A shallow protein surface poses a hard chemical problem: a binder must pay for stripping water from polar groups while finding little greasy surface to bury in return. The site considered here, on a bacterial Roadblock/LAMTOR2 domain-containing protein, combines a helix rich in alanine, serine and glycine with neighbouring loops that carry both nonpolar and acidic side chains.

Target sequence: MDENVLATVRRLPGVRSAHLLTPLTSVAGLGDLEASQLSLLSALVGALGQASEGTGVGALSEAMIEGLNGSIVARSLGEDIGAIVVTEAKANLGLIRLELRKLPRSSP

The starting design is a helical minibinder of 67 residues: SEEERRNLLIQIKAKKINQGWLPLAAKRRLSKSSDPEERKRIIERYERLKRILEERIEELEREVEAQ

This is the structural model for those sequences.
């Protein structure tokens, strides 16, 4: 189940939250993000997907944002669904990305 | 409260941004499909998502007014 993968990721060192987001709402998730923060992240994933398609780069796969105090890791799952993980600075981003690849991609 | 109202307004704004992108995504998928059944599924999924998003925005707007 997708929720089992999210729980595994959430337990990794340095992970603050792990969510599945759509343009409509957070479908599932664990962590300390507020509804306004989740809504902004949902809009961000949607915009990145459109920018990726519009510039010819192709369907969004992964995106990372590095800040002073942590990172945001996004992985597109298709059908406008994305996995979003927010981390502290010392998190193992490689392991997080590996775990996120276990989430099934939706293909109608 | 003012903080609560502000958080609701941010959620509404974010969802309205998604309202802007959804039709473009649907158009892009349709431009890549000539199968009538696939096109029907794309349209139906998109109309469902659009309706649900509109309903969620209306709910949030009502909550703002109740503040």
């Amino acid at each position: 189940m997708d929720e089992n993968v999210l729980a595994t990721v959430r337990r990794l060192p340095g992970v603050r939250s792990a969510h599945l987001l759509t343009p409509l709402t957070s479908v599932a998730g664990l962590g300390d993000l507020e509804a306004s923060q989740l809504s902004l992240l949902s809009a961000l994933v949607g915009a990145l997907g459109q920018a990726s398609e519009g510039t010819g780069v192709g369907a969004l796969s992964e995106a990372m944002i590095e800040g002073l105090n942590g990172s945001i890791v996004a992985r597109s799952l298709g059908e406008d669904i994305g996995a979003i993980v927010v981390t502290e600075a010392k998190a193992n981003l490689g392991l997080i990305r590996l775990e996120l690849r276990k989430l099934p991609r939706s293909s109608p | 409260s003012e903080e609560e109202r502000r958080n609701l307004l941010i959620q509404i704004k974010a969802k309205k941004i998604n309202q802007g992108w959804l039709p473009l995504a649907a158009k892009r998928r349709l431009s890549k499909s000539s199968d009538p059944e696939e096109r029907k599924r794309i349209i139906e999924r998109y109309e469902r998502l659009k309706r649900i998003l509109e309903e969620r925005i209306e709910e949030l707007e009502r909550e703002v007014e109740a503040q």

All structures and outcomes below come from computer prediction, and none has been checked by experiment. Each variant is compared with the parent sequence, meaning the best design so far. At the outset, the model cannot place the binder on the target with confidence.

The first variant, L24Q, leaves predicted binding unchanged. The new glutamine, in the binder's first helix, only grazes target Gln50. With no reliable starting structure, we cannot say what the leucine did before, and the change is not kept.

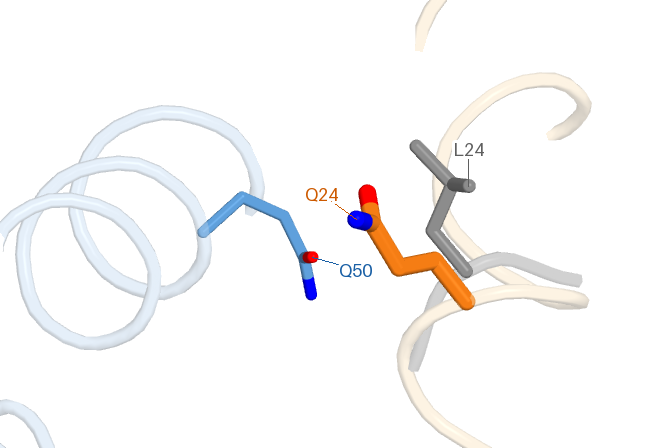
L24Q beside target Gln50, with the old side chain in gray, the new one in orange and target residues in blue. These views use one predicted model apiece and draw its polar contacts as dashes; only those that persist from model to model count as bonds in the text.

K13Q, in the same helix, also makes no appreciable difference to computed binding. Removing this positive charge leaves the binder's placement as uncertain as before, so there are no contacts to interpret. Lys13 stays.

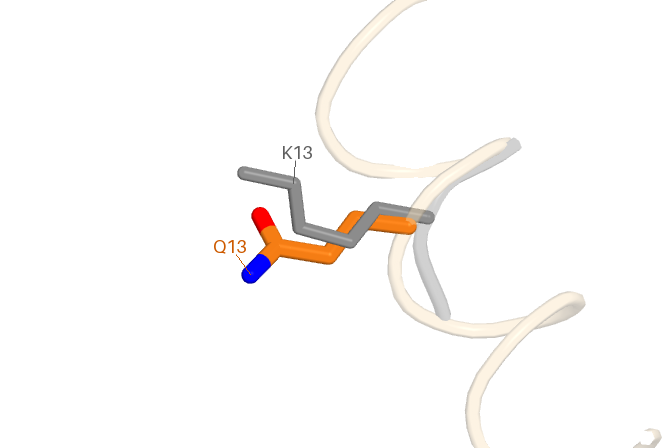
K13Q, with no target residue near enough to be drawn.

With R56Q, in the second helix, predicted binding is improved. The binder now has a defined position, in which its Gln56 rests against Leu24 in a target loop. A shorter, neutral side chain may be easier than arginine to accommodate beside an exposed leucine. This variant becomes the parent sequence.

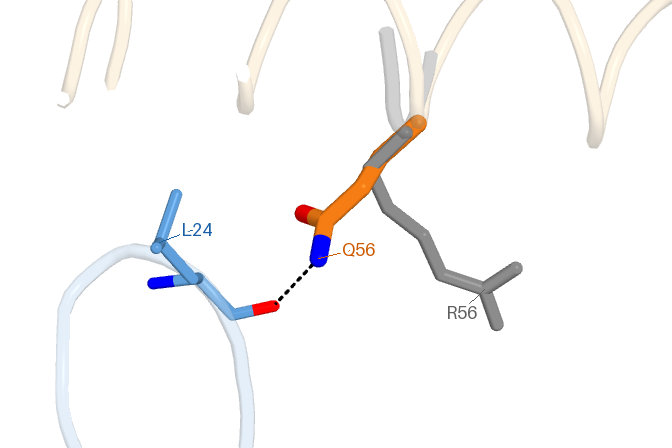
R56Q next to target Leu24.

E2K brings a further predicted gain and is carried forward. Neither glutamate nor lysine at this position, near the binder's amino terminus, makes a lasting contact with the target. The charge reversal might suit an acidic target at long range, but the contacts do not explain the result.

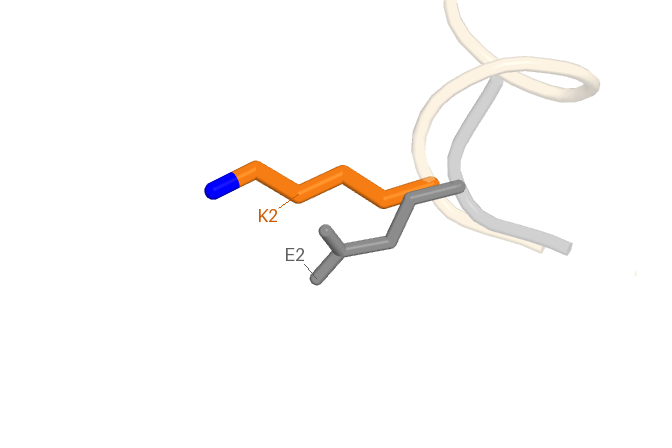
E2K, with no target residue within drawing distance.

Combining Q11E, I17L and E47L makes the modelled interaction much weaker. In the parent sequence, binder Gln11 lies against target Ala35, Ser36 and Ser39, binder Ile17 touches target Ala43, and binder Glu47 in the second helix has no stable partner on the target. The variant can no longer be placed reliably, and this result alone cannot tell us which change is responsible.

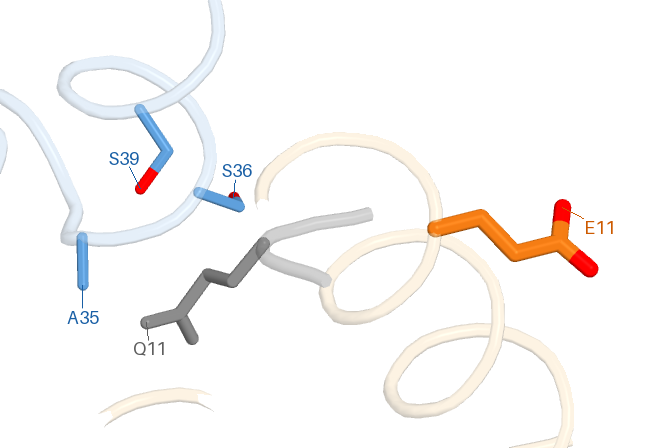
Q11E near target Ala35, Ser36 and Ser39, with the variant superimposed on the earlier design's pose.

L24Q is now made in the parent sequence carrying R56Q and E2K, and computed binding again holds steady. Leucine and glutamine both merely brush target Gln50. So light a contact probably offers little reward for either a nonpolar or a polar side chain, and the binder keeps its leucine.

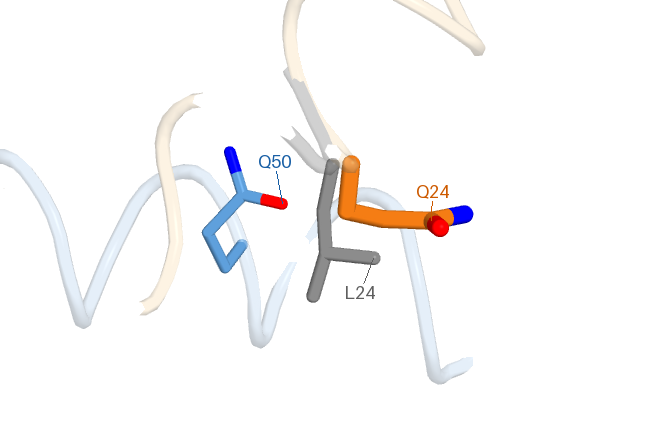
L24Q in the updated parent sequence, beside target Gln50.

The set W21T, A25Y and R29Y reduces predicted binding. Binder Trp21 spans target Pro23, Gly46, Gln50 and Asp80, whereas threonine reaches only Gly46 and Gln50. Binder Tyr25 covers target Pro23, Glu79 and Asp80, far more than the alanine did, and Tyr29 keeps the arginine's contact with Glu79 while adding a hydrogen bond to its backbone.

The polar contacts nearby rearrange too. Binder Arg28 trades its hydrogen bond to target Gln50 for a salt bridge with Glu79, binder Lys32 loses its salt bridge with target Glu53, and binder Arg45 loses its hydrogen bond to the Glu79 backbone. Perhaps the tyrosines cannot replace a broad indole ring lying over glycine, but the three changes are not separated.

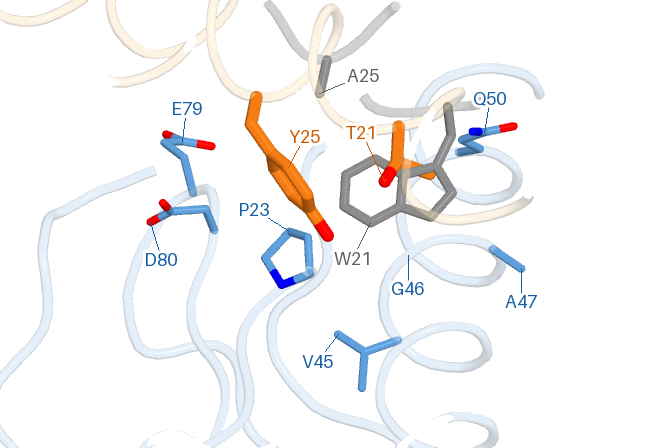
W21T and A25Y among target Pro23, Gly46, Gln50, Glu79 and Asp80.

Q11E by itself gives a predicted loss. Glutamate still touches target Ala35 and Ser36 but no longer Ser39. Since it has nearly the shape of glutamine, charge is the likely cause: a carboxylate is costly to take out of water, and this patch has no positive partner for it. This change may therefore account for part of the earlier loss with I17L and E47L.

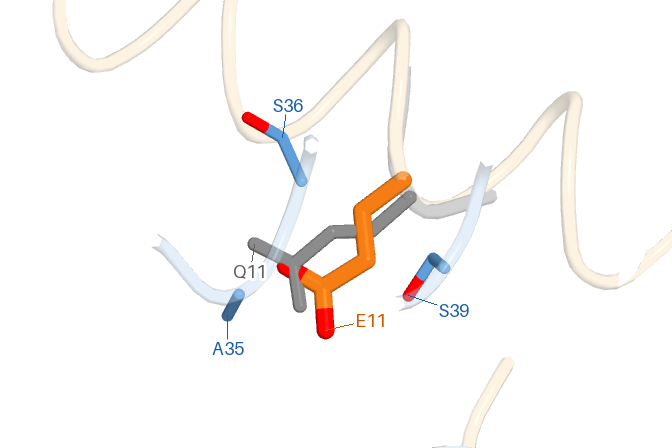
Q11E against target Ala35, Ser36 and Ser39.

When I10S, R28K and R45Y are made together, computed binding goes down sharply. Binder Ile10 covers target Ser36 and Leu40, while serine hardly reaches Ser36. Lysine at binder position 28 forms a salt bridge with target Glu53 but lacks the arginine's hydrogen bond to Gln50. Tyrosine at position 45 keeps the hydrogen bond to the backbone of target Glu79 and gives up the salt bridges to Glu79 and Asp80.

Binder Tyr46 gains a hydrogen bond to target Asp80, evidently without making up the difference. The loss of nonpolar packing and the loss of charge pairing are both plausible causes, and we cannot divide the blame.

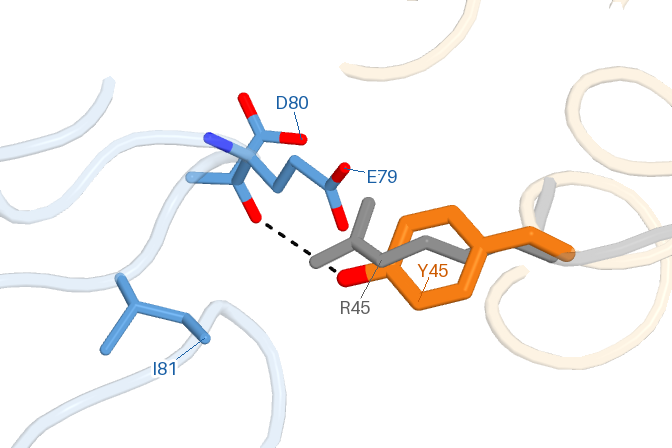
R45Y beside target Glu79, Asp80 and Ile81.

I17L alone weakens the modelled interaction. Both isomers sit against target Ala43, so the visible difference lies one helical turn away, where binder Trp21 leaves target Pro23 and Asp80 and meets Ala47. Moving a branch in one side chain seems to alter how its larger neighbour is seated. The parent sequence keeps Ile17.

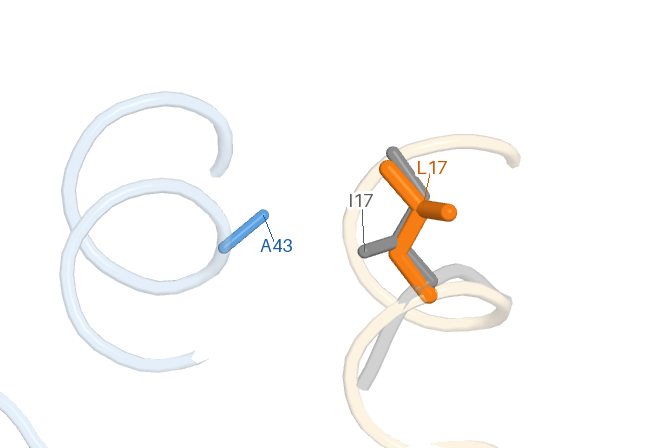
I17L against target Ala43.

Predicted binding also falls with R29Q. The binder's arginine lies along target Glu79, which the shorter glutamine scarcely reaches. Although the parent shows no salt bridge between them, length and positive charge probably both help beside this acidic loop.

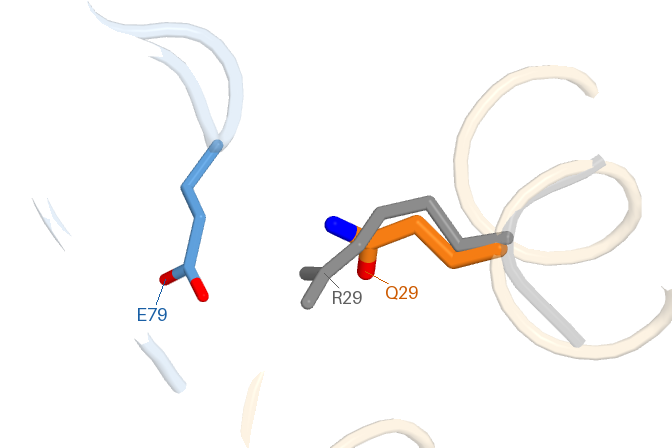
R29Q near target Glu79.

L24F has essentially no effect on computed binding and is not retained. Phenylalanine skims target Gln50 just as leucine does. Aliphatic, amide and aromatic side chains have now behaved alike here, which suggests a tolerant position at the rim of the interface.

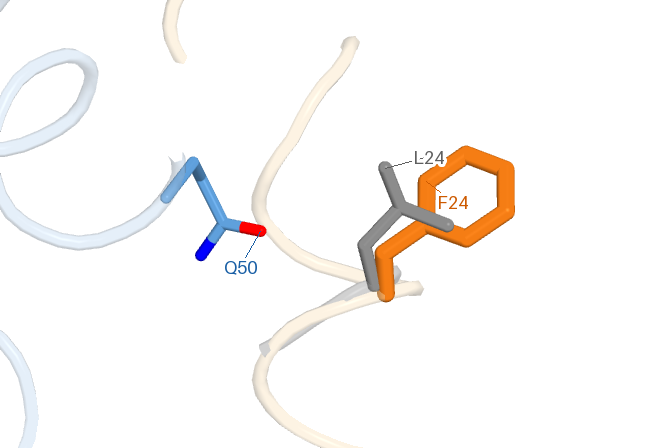
L24F beside target Gln50.

Together, I17L, P23K and L24Q produce a large predicted gain. Binder Leu17 stays on target Ala43, position 23 has no persistent target contact as either proline or lysine, and Gln24 now sits firmly against target Gln50. Binder Trp21 moves off Gln50 and gains target Thr22, Ser42 and Val45. The hydrogen bond from binder Arg28 to target Gln50 and the salt bridge from binder Lys32 to target Glu53 are lost.

In the same parent, I17L alone was unfavourable and L24Q alone was neutral, so the gain presumably depends on P23K or on cooperation among the changes. Proline lacks the backbone NH needed for helical hydrogen bonding, and replacing it may let the helix seat Trp21 better. This remains an inference, because P23K is not tested alone. All three changes enter the parent sequence.

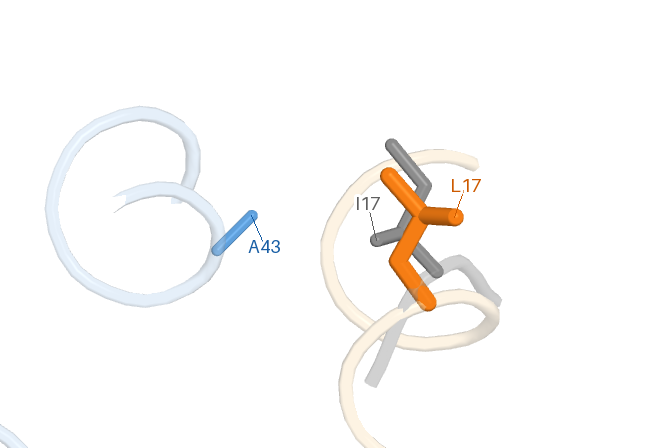
I17L, made alongside P23K and L24Q, next to target Ala43.

L22E greatly reduces predicted binding. Glutamate still touches target Pro23, as the leucine did, but binder Asn18 loses its packing on that proline and binder Trp21 leaves target Thr22, both gaining contact with Ala43. The hydrogen bond from binder Lys15 to target Thr25 also disappears. A carboxylate is probably a poor cover for a proline ring, especially with target Asp80 nearby.

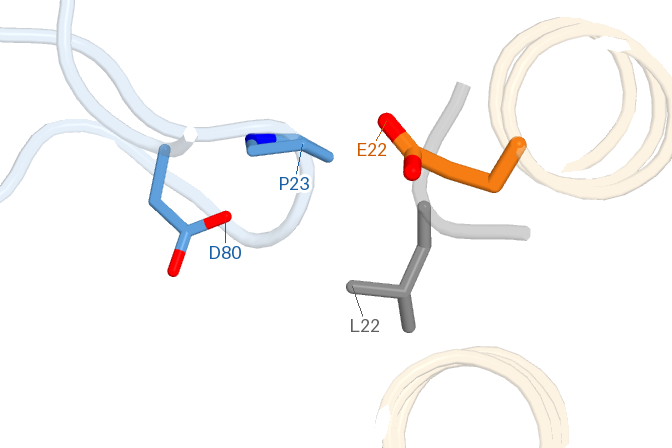
L22E near target Pro23 and Asp80.

N18F causes a large predicted loss as well. Binder Asn18 lies against target Pro23 and hydrogen bonds both to its backbone and to Ser42, linking the target's loop and helix. Phenylalanine is bulkier and cannot make these bonds, and the model finds no dependable placement for the variant.

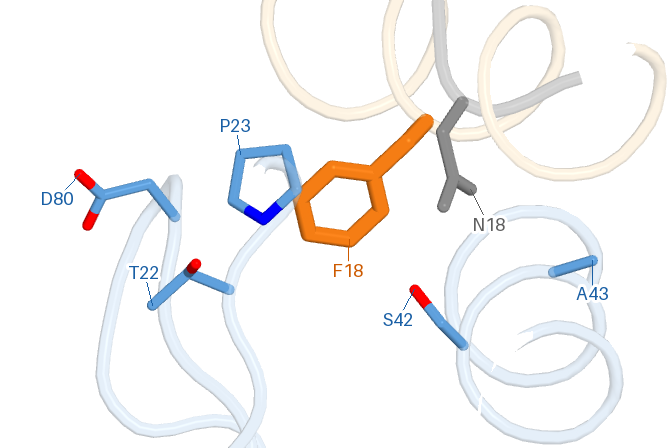
N18F among target Thr22, Pro23, Ser42, Ala43 and Asp80.

With N18H, computed binding again drops steeply, and the binder's position is once more uncertain. Histidine can donate and accept hydrogen bonds, so polarity alone does not seem to be enough. The space between target Pro23 and Ser42 appears to call for the size and geometry of the asparagine amide.

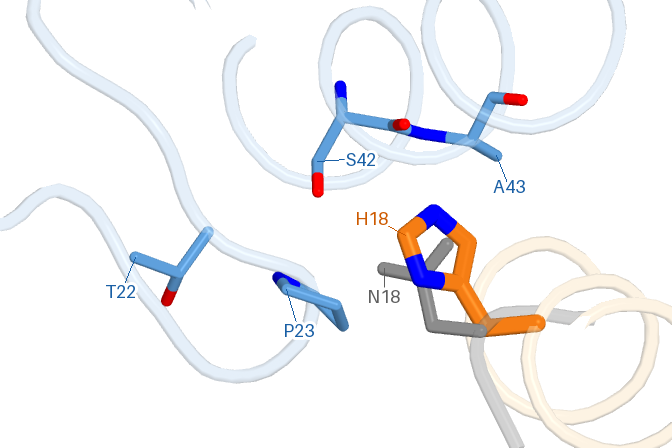
N18H among target Thr22, Pro23, Ser42 and Ala43.

L53M, in the second helix, leaves the modelled interaction far weaker. Methionine keeps the leucine's contact with target Leu24 and extends to Pro23, while binder Leu49 also comes onto target Leu24. However, binder Lys15 loses its hydrogen bond to target Thr25, binder Trp21 its contact with Ser42, and binder Arg28 its salt bridge with Glu79. The longer side chain may improve local packing at the price of displacing the first helix.

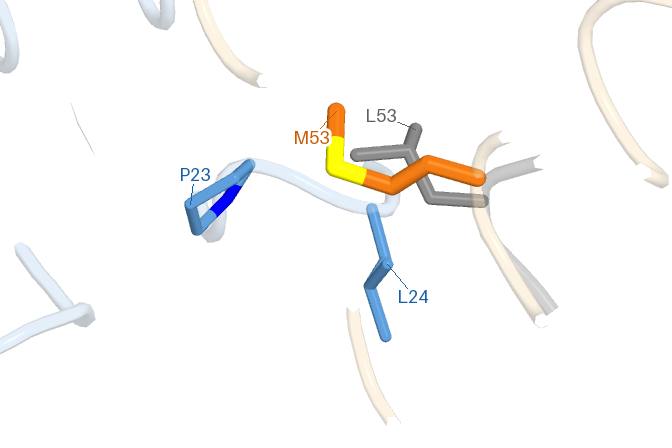
L53M against target Pro23 and Leu24.

For Q11Y, predicted binding is strongly reduced. Tyrosine touches target Ala35, Ser36 and Ser39 just as glutamine does, but binder Asn7 and Ile10 lose contact with Ser36, and binder Ala14 meets target Leu40. Binder Asn18 still touches target Ser42, yet its hydrogen bond moves from there to the Ser39 backbone. The ring seems too bulky to let the two helices lie together as before.

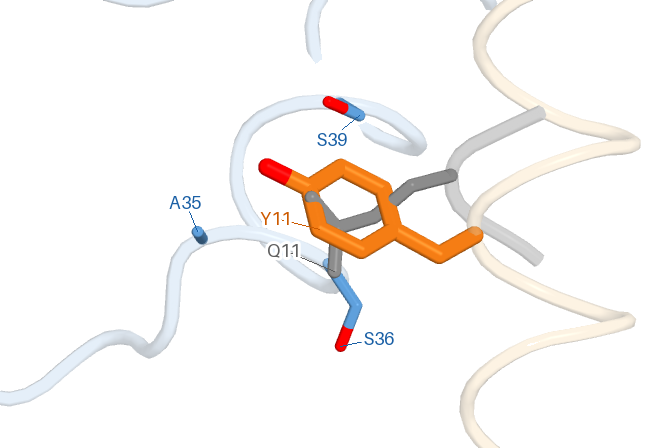
Q11Y against target Ala35, Ser36 and Ser39.

The combination of Q11V, L17H and Q56V lowers computed binding. Binder Val11 retains target Ser36 and Ser39 but falls short of Ala35, His17 stays on target Ala43, and Val56 gives up the glutamine's slight touch on target Leu24. Binder Trp21 gains target Ile81, while binder Lys15 loses its hydrogen bond to Thr25. No single change can be held responsible, and none is kept.

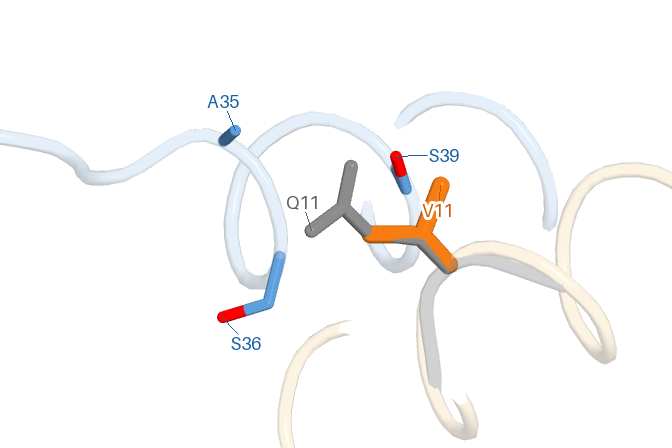
Q11V near target Ala35, Ser36 and Ser39.

The best design overall thus carries E2K, I17L, P23K, L24Q and R56Q. Its interface is confidently modelled, and its predicted binding is far better than that of the starting design.

Final sequence: SKEERRNLLIQIKAKKLNQGWLKQAAKRRLSKSSDPEERKRIIERYERLKRILEEQIEELEREVEAQ

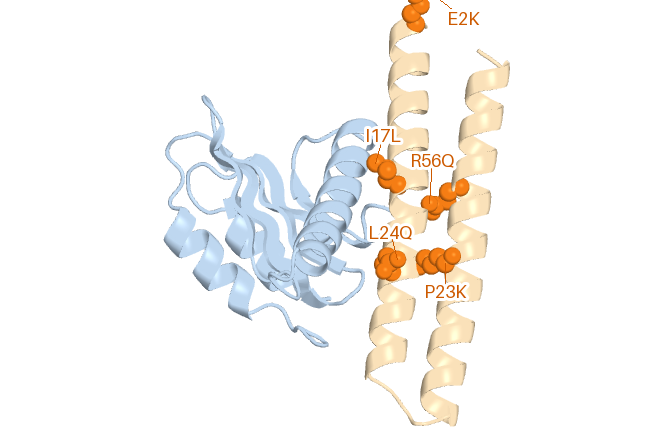
The final complex, with the target in pale blue, the binder in pale orange and the side chains that differ from the start as orange spheres.

For this target, the predictions favor a first helix that lies close along the target's small side chains. Binder Ile10 supplies nonpolar cover for target Ser36 and Leu40, and position 11 does best with a neutral, slender glutamine over Ala35, Ser36 and Ser39. At the centre, binder Asn18 bridges the target's Pro23 backbone and Ser42, while the broad ring of binder Trp21 spreads over Thr22, Pro23, Val45 and Gly46. Leucine at position 17, on target Ala43, is favored only in the company of P23K and L24Q.

At the target's Pro23 and Leu24, the predictions favor leucines at binder positions 22 and 53, with binder Ile52 alongside and binder Lys15 hydrogen bonding to the loop at Leu24 and Thr25. Target Glu79 and Asp80 are met by long, positive side chains, namely binder Arg28, Arg29, Lys32 and Arg45. Binder position 24 is tolerant, and glutamine is preferred to arginine at 56.

The predictions argue against negative charge at binder positions 11 and 22, rings at 11 and 18, glutamine at 29, methionine at 53 and, more tentatively, proline at 23. Added contacts count for little in these models when they disturb the seating of binder Asn18 and Trp21.